The target was ribosome-binding factor A from Pseudobdellovibrionaceae: MKNMNDGRRVARVEREVQSVISTFIIQRLQRELPGLITVTRVQIPADLRQARVFVSLLQINPEELQKETEAKVLKNAVGILQHWAPDIQDEIGSKLDMKYLPKLTFFADESTEKILKIERIISGFSKDPKKTEDSE

The starting design was a minibinder of 66 residues: HRSREERERRELRQLQAALAAFQARLARLAEDPGFGPDERRRLTENFEFIRRLIAERIRELEEELQ

The two are predicted to dock like this:
Amino acid sequence: MKNMNDGRRVARVEREVQSVISTFIIQRLQRELPGLITVTRVQIPADLRQARVFVSLLQINPEELQKETEAKVLKNAVGILQHWAPDIQDEIGSKLDMKYLPKLTFFADESTEKILKIERIISGFSKDPKKTEDSE
Amino acid sequence: HRSREERERRELRQLQAALAAFQARLARLAEDPGFGPDERRRLTENFEFIRRLIAERIRELEEELQ
Repeated sequence: MKNMNDGRRVARVEREVQSVISTFIIQRLQRELPGLITVTRVQIPADLRQARVFVSLLQINPEELQKETEAKVLKNAVGILQHWAPDIQDEIGSKLDMKYLPKLTFFADESTEKILKIERIISGFSKDPKKTEDSE
Repeated sequence: HRSREERERRELRQLQAALAAFQARLARLAEDPGFGPDERRRLTENFEFIRRLIAERIRELEEELQ
């Protein structure tokens, strides 16, 4: 009985935590990050004490592309997010009514990077149709 | 302060470019036959959510820079 309720509760908590973290990253951390970082998945054990947060680099700032590889940029972004983990945890506490605030650990999501890489390669050959239109 | 305004204007331009790229990604995702229906739905929902967050931040910066 409790196991079925725990599964629904965990899934709801995962979705809510992902929303809060995504909002914090996009709306409050853009100046700290080397590009547009998105949360792709949050995994929370049944005890709700930890949260594994997977992130992907959706768009890299152009100046970073000339200096470092995408993999290194994403790794640096994960480190920046981990530094901000206490502040993000506090935001979770202020936005969600949770009995325990999960401890956040950030990881690179390499499974989604293939989608981003394919899009960039296509855009790179044509100089990204959006970039061409913006730079006119 | 002037340096703060410069950083905000740079952020605004970066977000506007990202918003345009999101629209292209959504269009390609909808037309790409390589994605299964569950994967397409999950990616579409996540991209739509992120697009709304970007648009909201753009509006906030525009109000601050007036």

The site on the target combined a helical face, carrying Ser19, Ser22, Thr23, Ile26 and Gln27, with strands bearing Leu36, Thr38 and Leu58, and another helix containing Ile115. The binder presented two helices joined by a loop. From the first, Phe22 and Arg25 met target Leu58. From the second, Ile50 rested on target Ile26 and Thr38, while Leu53 covered target Ser22, Thr23 and Ile26.

No affinity was measured, and every structure and outcome described here was a prediction. Each mutant was built from the best design so far, called the reference, and compared with it.

With Glu11Ser, Leu53Val and Glu56Val, the binder was predicted to hold the target more weakly. In the reference, the original residues had respectively touched target Gln30, covered the helical face and hydrogen-bonded to target Gln27. Each replacement shortened a contacting side chain, but the mutant could not be placed reliably, and the loss could not be assigned to any one of them.

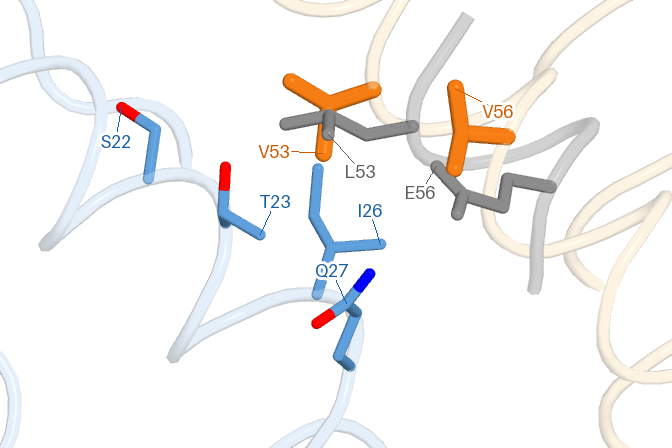
Leu53Val and Glu56Val beside target Ser22, Thr23, Ile26 and Gln27, with old side chains gray, new ones orange and target residues blue. Each close-up shows one of several predicted models, with close polar atoms joined by dashes; the description keeps to bonds found in a majority of the models.

Carrying Arg25Lys, Arg40Lys and Glu45Arg, the mutant was probably a stronger binder, and it became the reference. Lys25 kept the hydrogen bond to the backbone of target Leu58 and, instead of packing on that residue, reached target Ile122 and formed a salt bridge with Glu119. Binder positions 40 and 45 made no lasting contact before or after. Elsewhere, binder Arg10 paired with target Glu63 and binder Asn46 bonded to target Gln18, so the gain may have had several sources.

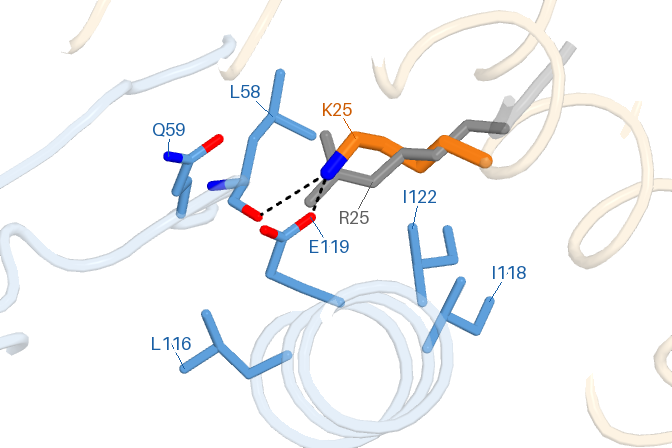
Arg25Lys with target Leu58, Glu119 and Ile122.

For Ile50Thr, the model expected binding to rise, and the replacement was kept. Isoleucine had leaned on target Ile26, whereas threonine hydrogen-bonded to target Thr38. Both residues branch at the beta carbon, but threonine is smaller and carries a hydroxyl, which plausibly suited this partly polar spot. The gain came despite lost interactions with target Glu63 and Gln27.

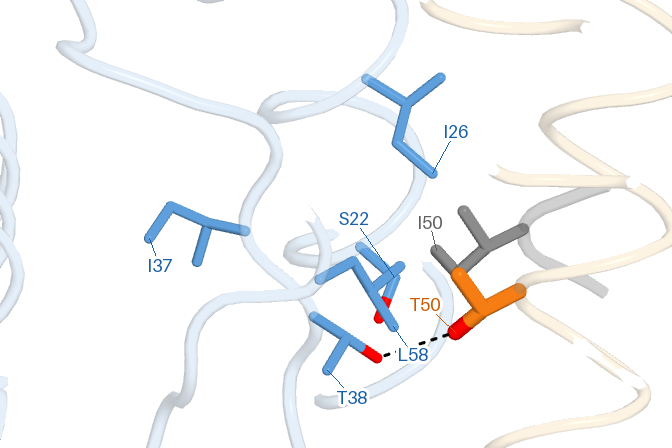
Ile50Thr with target Ile26 and Thr38.

Once Leu53Pro was introduced, the modelled grip on the target was far weaker. Proline still touched target Thr23 and Ile26 and made a backbone hydrogen bond to Gln27, but it lost Ser22, and the binder shifted on the site. Proline lacks the amide hydrogen that a helix needs, so distortion of the binder's second helix was a likely cause.

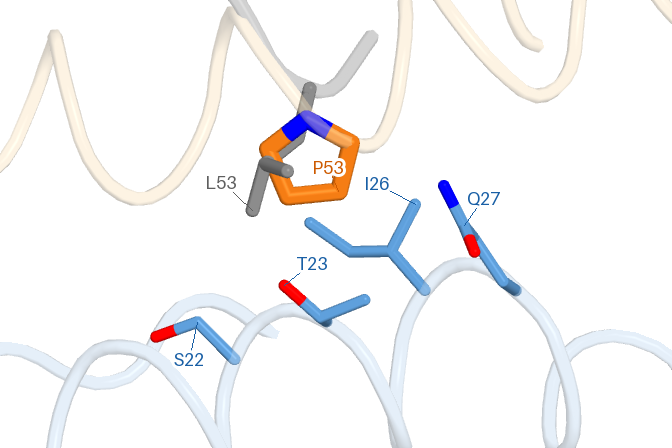
Leu53Pro with target Ser22, Thr23, Ile26 and Gln27.

Carrying Phe47Asn, the mutant was predicted to be a much weaker binder. The phenylalanine had lain against target Leu116, and without it the model found no dependable binding arrangement. A small polar amide was presumably a poor substitute for a broad hydrophobic ring, which may also have supported the binder's own core.

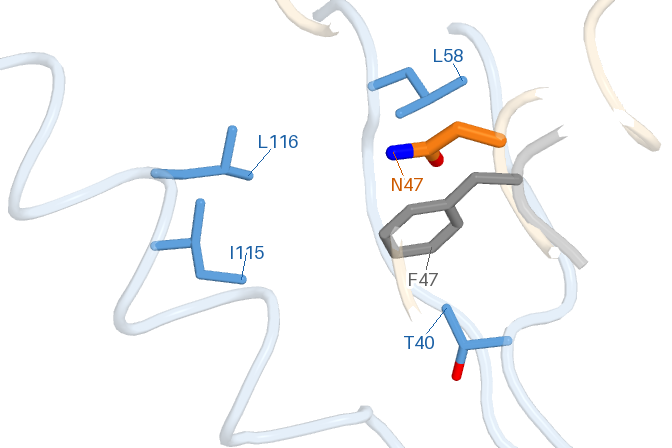
Phe47Asn with target Thr40, Leu58, Ile115 and Leu116.

For Ala18Glu with Arg28Gln, computed binding fell sharply. Ala18 had only grazed target Leu36 and Gln59, and glutamate pressed against both, bringing a charge next to a hydrophobic side chain. Arg28 had packed against target Ile115 and bonded to its backbone, whereas glutamine retained only a contact with target Ile118. Either the intruding charge or the lost bond could have been costly.

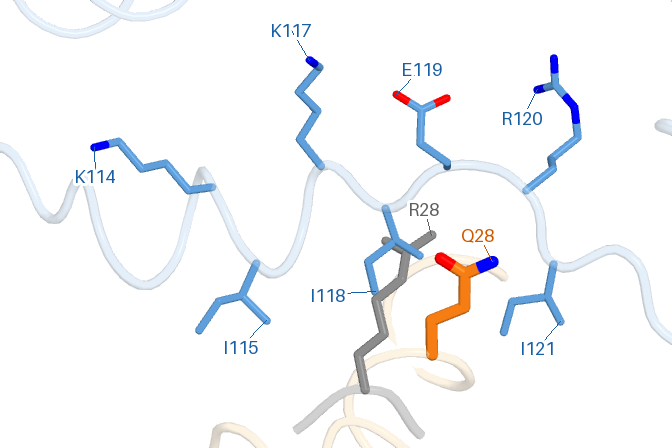
Arg28Gln with target Ile115, Ile118 and Glu119.

With Pro33Gly, Phe49Leu and Leu53Pro together, the target was expected to be held far more weakly. Binder position 33 stayed clear of the target. Leu49 met target Gln18 in place of the Ser19 and Ser22 that phenylalanine had covered, and the binder again moved. Pro53 kept the same partners as leucine, but it had already been damaging alone, so little could be learned about its companions.

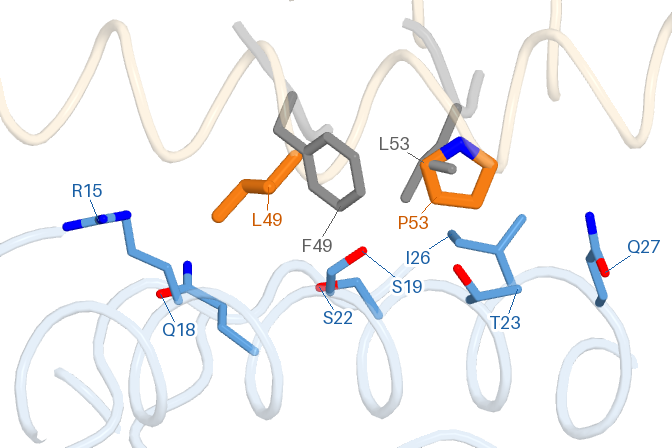
Leu53Pro and Phe49Leu with target Gln18, Ser19, Ser22, Thr23 and Ile26.

Carrying Phe49His and Thr50Phe, the mutant was probably a far poorer binder. His49 only brushed target Ser19, where phenylalanine had covered both Ser19 and Ser22. Phe50 gave up the hydrogen bond to target Thr38 and spread across Ile26, Leu36, Ile37, Thr38 and Leu58. This wider contact may have represented crowding, although the weakened packing at binder position 49 was also a possible cause.

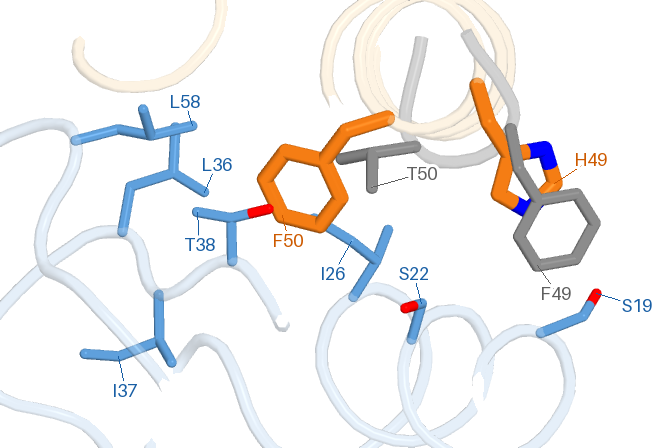
Thr50Phe and Phe49His with target Ser19, Ile26, Leu36, Thr38 and Leu58.

For Phe22Arg with Arg42Ser, the model expected a steep fall in binding and gave no trustworthy placement. Binder Phe22 had rested on target Leu58, a hydrophobic setting ill suited to a charge. Binder Arg42 had bonded to the backbone of target Thr40 and lain against target Arg41 despite their like charges. Serine would have relieved that repulsion but probably lacked the reach for the bond.

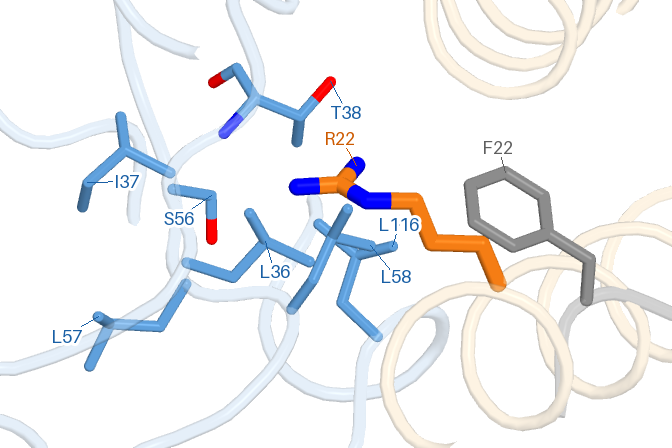
Phe22Arg, laid onto the earlier design's pose, with target Leu36, Thr38 and Leu58.

When Lys25Arg, Leu29Ile and Asn46Ala were made, the predicted hold tightened, and this mutant became the reference. The restored Arg25 kept lysine's packing on target Leu58 and Leu116 and added hydrogen bonds to Ser56 and the Leu57 backbone. Ile29 lost leucine's contact with target Ile115. Ala46 traded hydrogen bonds to target Gln18 and Thr40 for simple packing on Thr40.

Binder Ala21 and Phe47 also gained contacts on the target's strands, which suggested closer seating there, although the bond between binder Thr50 and target Thr38 disappeared. Since both directions of the exchange at binder position 25 had accompanied other replacements, neither lysine nor arginine was shown to be superior.

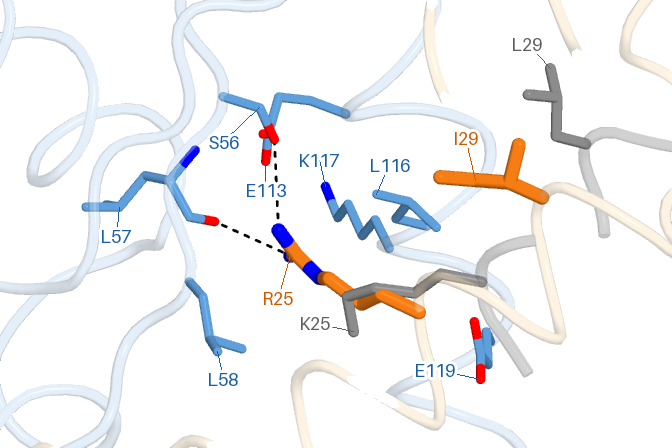
Lys25Arg and Leu29Ile with target Ser56, Leu57, Leu58 and Leu116.

Carrying Phe22His alone, the mutant was a weaker binder in the prediction. Histidine stayed on target Leu58 and gained a hydrogen bond to Thr38, but lost phenylalanine's contact with Leu36. The new bond apparently did not repay the cost of placing a more polar ring beside these leucines.

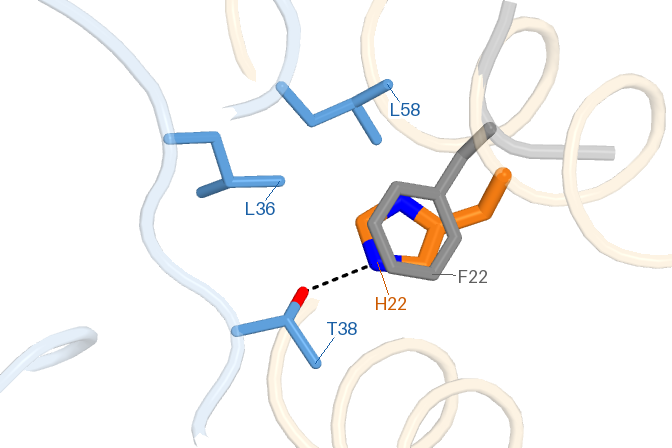
Phe22His with target Leu36, Thr38 and Leu58.

For Arg7Ala with Ala18Gly, computed binding rose, and both replacements were carried forward. Binder Arg7 had stood close to target Arg31, and alanine removed that pairing of positive charges. Gly18 gave up a contact with target Ile60 and only skimmed Leu36 and Leu58. Relief of repulsion was a reasonable explanation, as was extra room beside the strands, but the two were not tested separately.

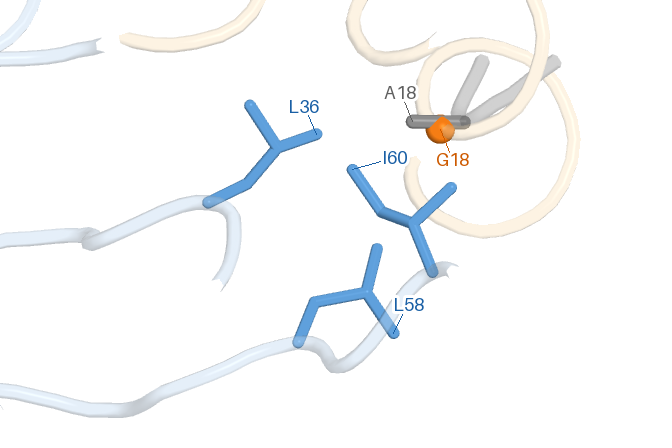
Ala18Gly with target Leu36, Leu58 and Ile60.

With Ile29Val, the target was predicted to be held about as tightly as before, and the reference was unchanged. Isoleucine had made no persistent contact, and valine came just within reach of target Leu116. This marginal position seemed indifferent to the loss of a methyl group.

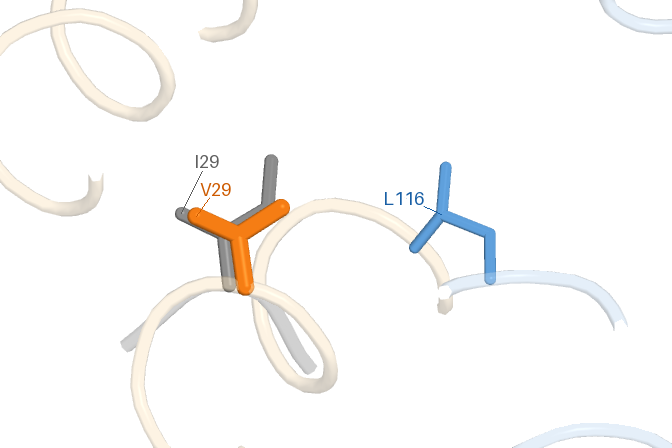
Ile29Val with target Leu116.

Carrying Thr50Tyr, the mutant was expected to be a much weaker binder. Tyrosine kept threonine's contacts with target Ile26 and Thr38, extended to Ser22, Ile37 and Val39, and bonded to the Ile37 backbone. However, binder Leu15 left target Gln30, and binder Leu53 left target Thr23. Together with the earlier phenylalanine mutant, this suggested that a large ring here wedged neighboring residues away from the target.

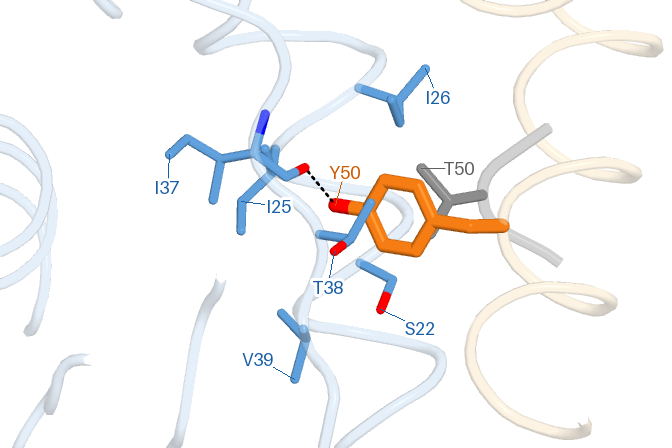
Thr50Tyr with target Ser22, Ile26, Ile37, Thr38 and Val39.

For Gly34Leu, the model expected binding to hold roughly steady, and the replacement was not kept. Both residues made only glancing contact with target Ile115. The added hydrophobic side chain apparently found little to cover from this position in the binder's loop.

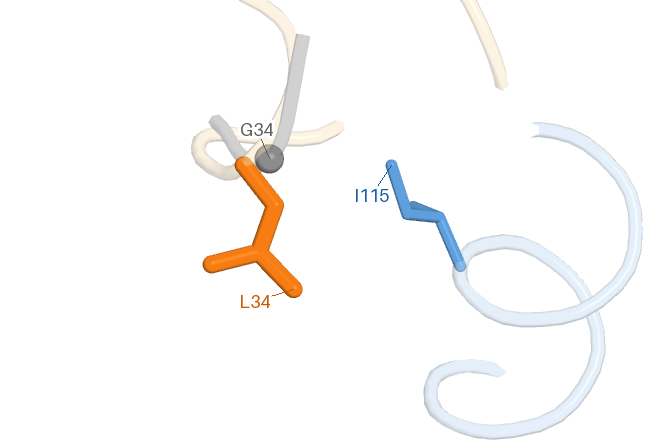
Gly34Leu with target Ile115.

With Ile54Val, the modelled hold on the target grew tighter, giving a new reference. Valine lay against target Ile26 and Leu36 just as isoleucine had, and binder Gln14 gained a distant contact with target Asn61. The shorter side chain may have fitted more easily, but the contacts did not clearly explain the gain.

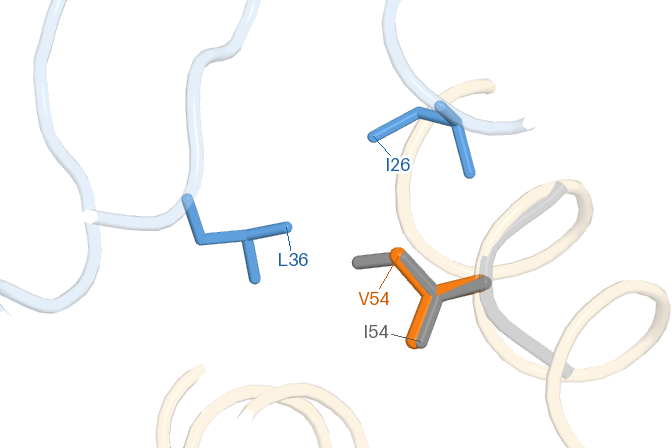
Ile54Val with target Ile26 and Leu36.

Carrying Leu53Pro on this newer background, the mutant was predicted to bind far more weakly. Proline again retained target Thr23 and Ile26 but lost Ser22. Even the binder's first helix was affected, as its Glu11 and Ala21 withdrew from target Arg31 and Leu58. Such remote changes were consistent with a disturbed backbone.

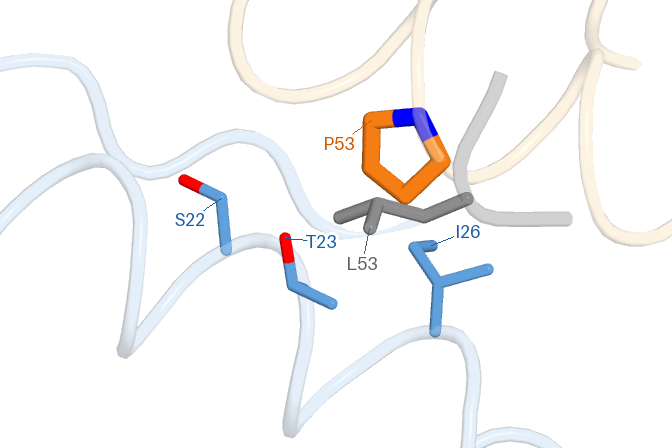
Leu53Pro with target Ser22, Thr23 and Ile26.

For Gly34Ala with Leu53Pro, computed binding dropped steeply. Ala34 lost glycine's faint contact with target Ile115, and Pro53 once more let go of target Ser22. The salt bridge from binder Glu8 to target Arg31 vanished, as did the hold of binder Arg28 on target Leu116. Since leucine had been tolerated at binder position 34, proline was the likelier cause.

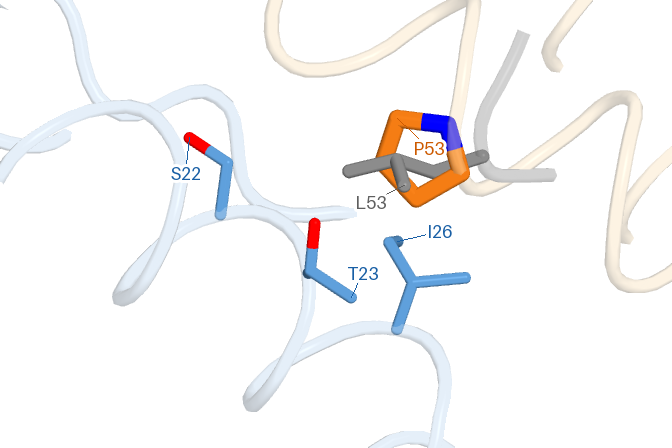
Leu53Pro with target Ser22, Thr23 and Ile26.

The best design overall was therefore the reference obtained with Ile54Val: HRSREEAERRELRQLQAGLAAFQARLARIAEDPGFGPDEKRRLTRAFEFTRRLVAERIRELEEELQ

It differed from the start by Arg7Ala, Ala18Gly, Leu29Ile, Arg40Lys, Glu45Arg, Asn46Ala, Ile50Thr and Ile54Val. It was predicted to bind far better, with a confidently modelled interface.

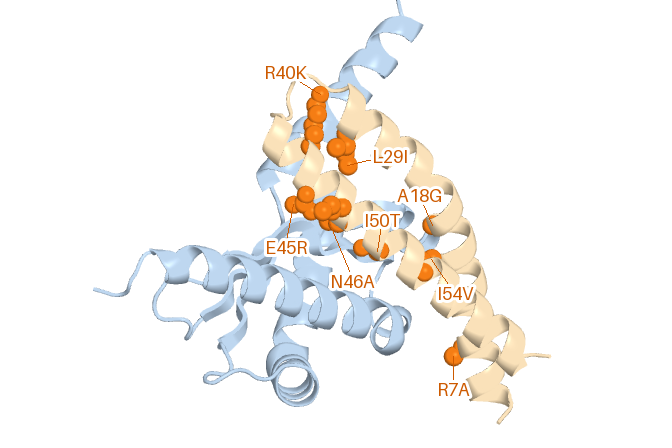
The whole final complex, with the target pale blue, the binder pale orange and side chains that differ from the start as orange spheres.

Taken together, the predictions favored a hydrophobic center built from residues of the right size. Binder Phe22 covered target Leu36 and Leu58, binder Phe47 lay over target Thr38, Thr40 and Leu58, and polar substitutes fared worse at both positions. Against the target's helical face, the preferred binder retained Phe49 and Leu53 in an unbroken helix. Between that face and the strands, smaller branched residues did better, with threonine at binder position 50 and valine at 54. Small residues at binder positions 18 and 46 also belonged to improved mutants, though neither was tested alone.

Around this center, the favored design used long polar side chains. Binder Arg25 lay across target Leu58 and Leu116, while binder Arg28 and Arg42 bonded to the target backbone at Leu116 and Thr40. Target Arg31 was met by binder Glu8 and Glu11, with a neutral residue at position 7. Binder positions 29 and 34 offered some latitude. The predictions argued against proline at binder position 53, aromatic bulk at 50 and polarity at 22 or 47, even where such replacements added a hydrogen bond or touched more of the target.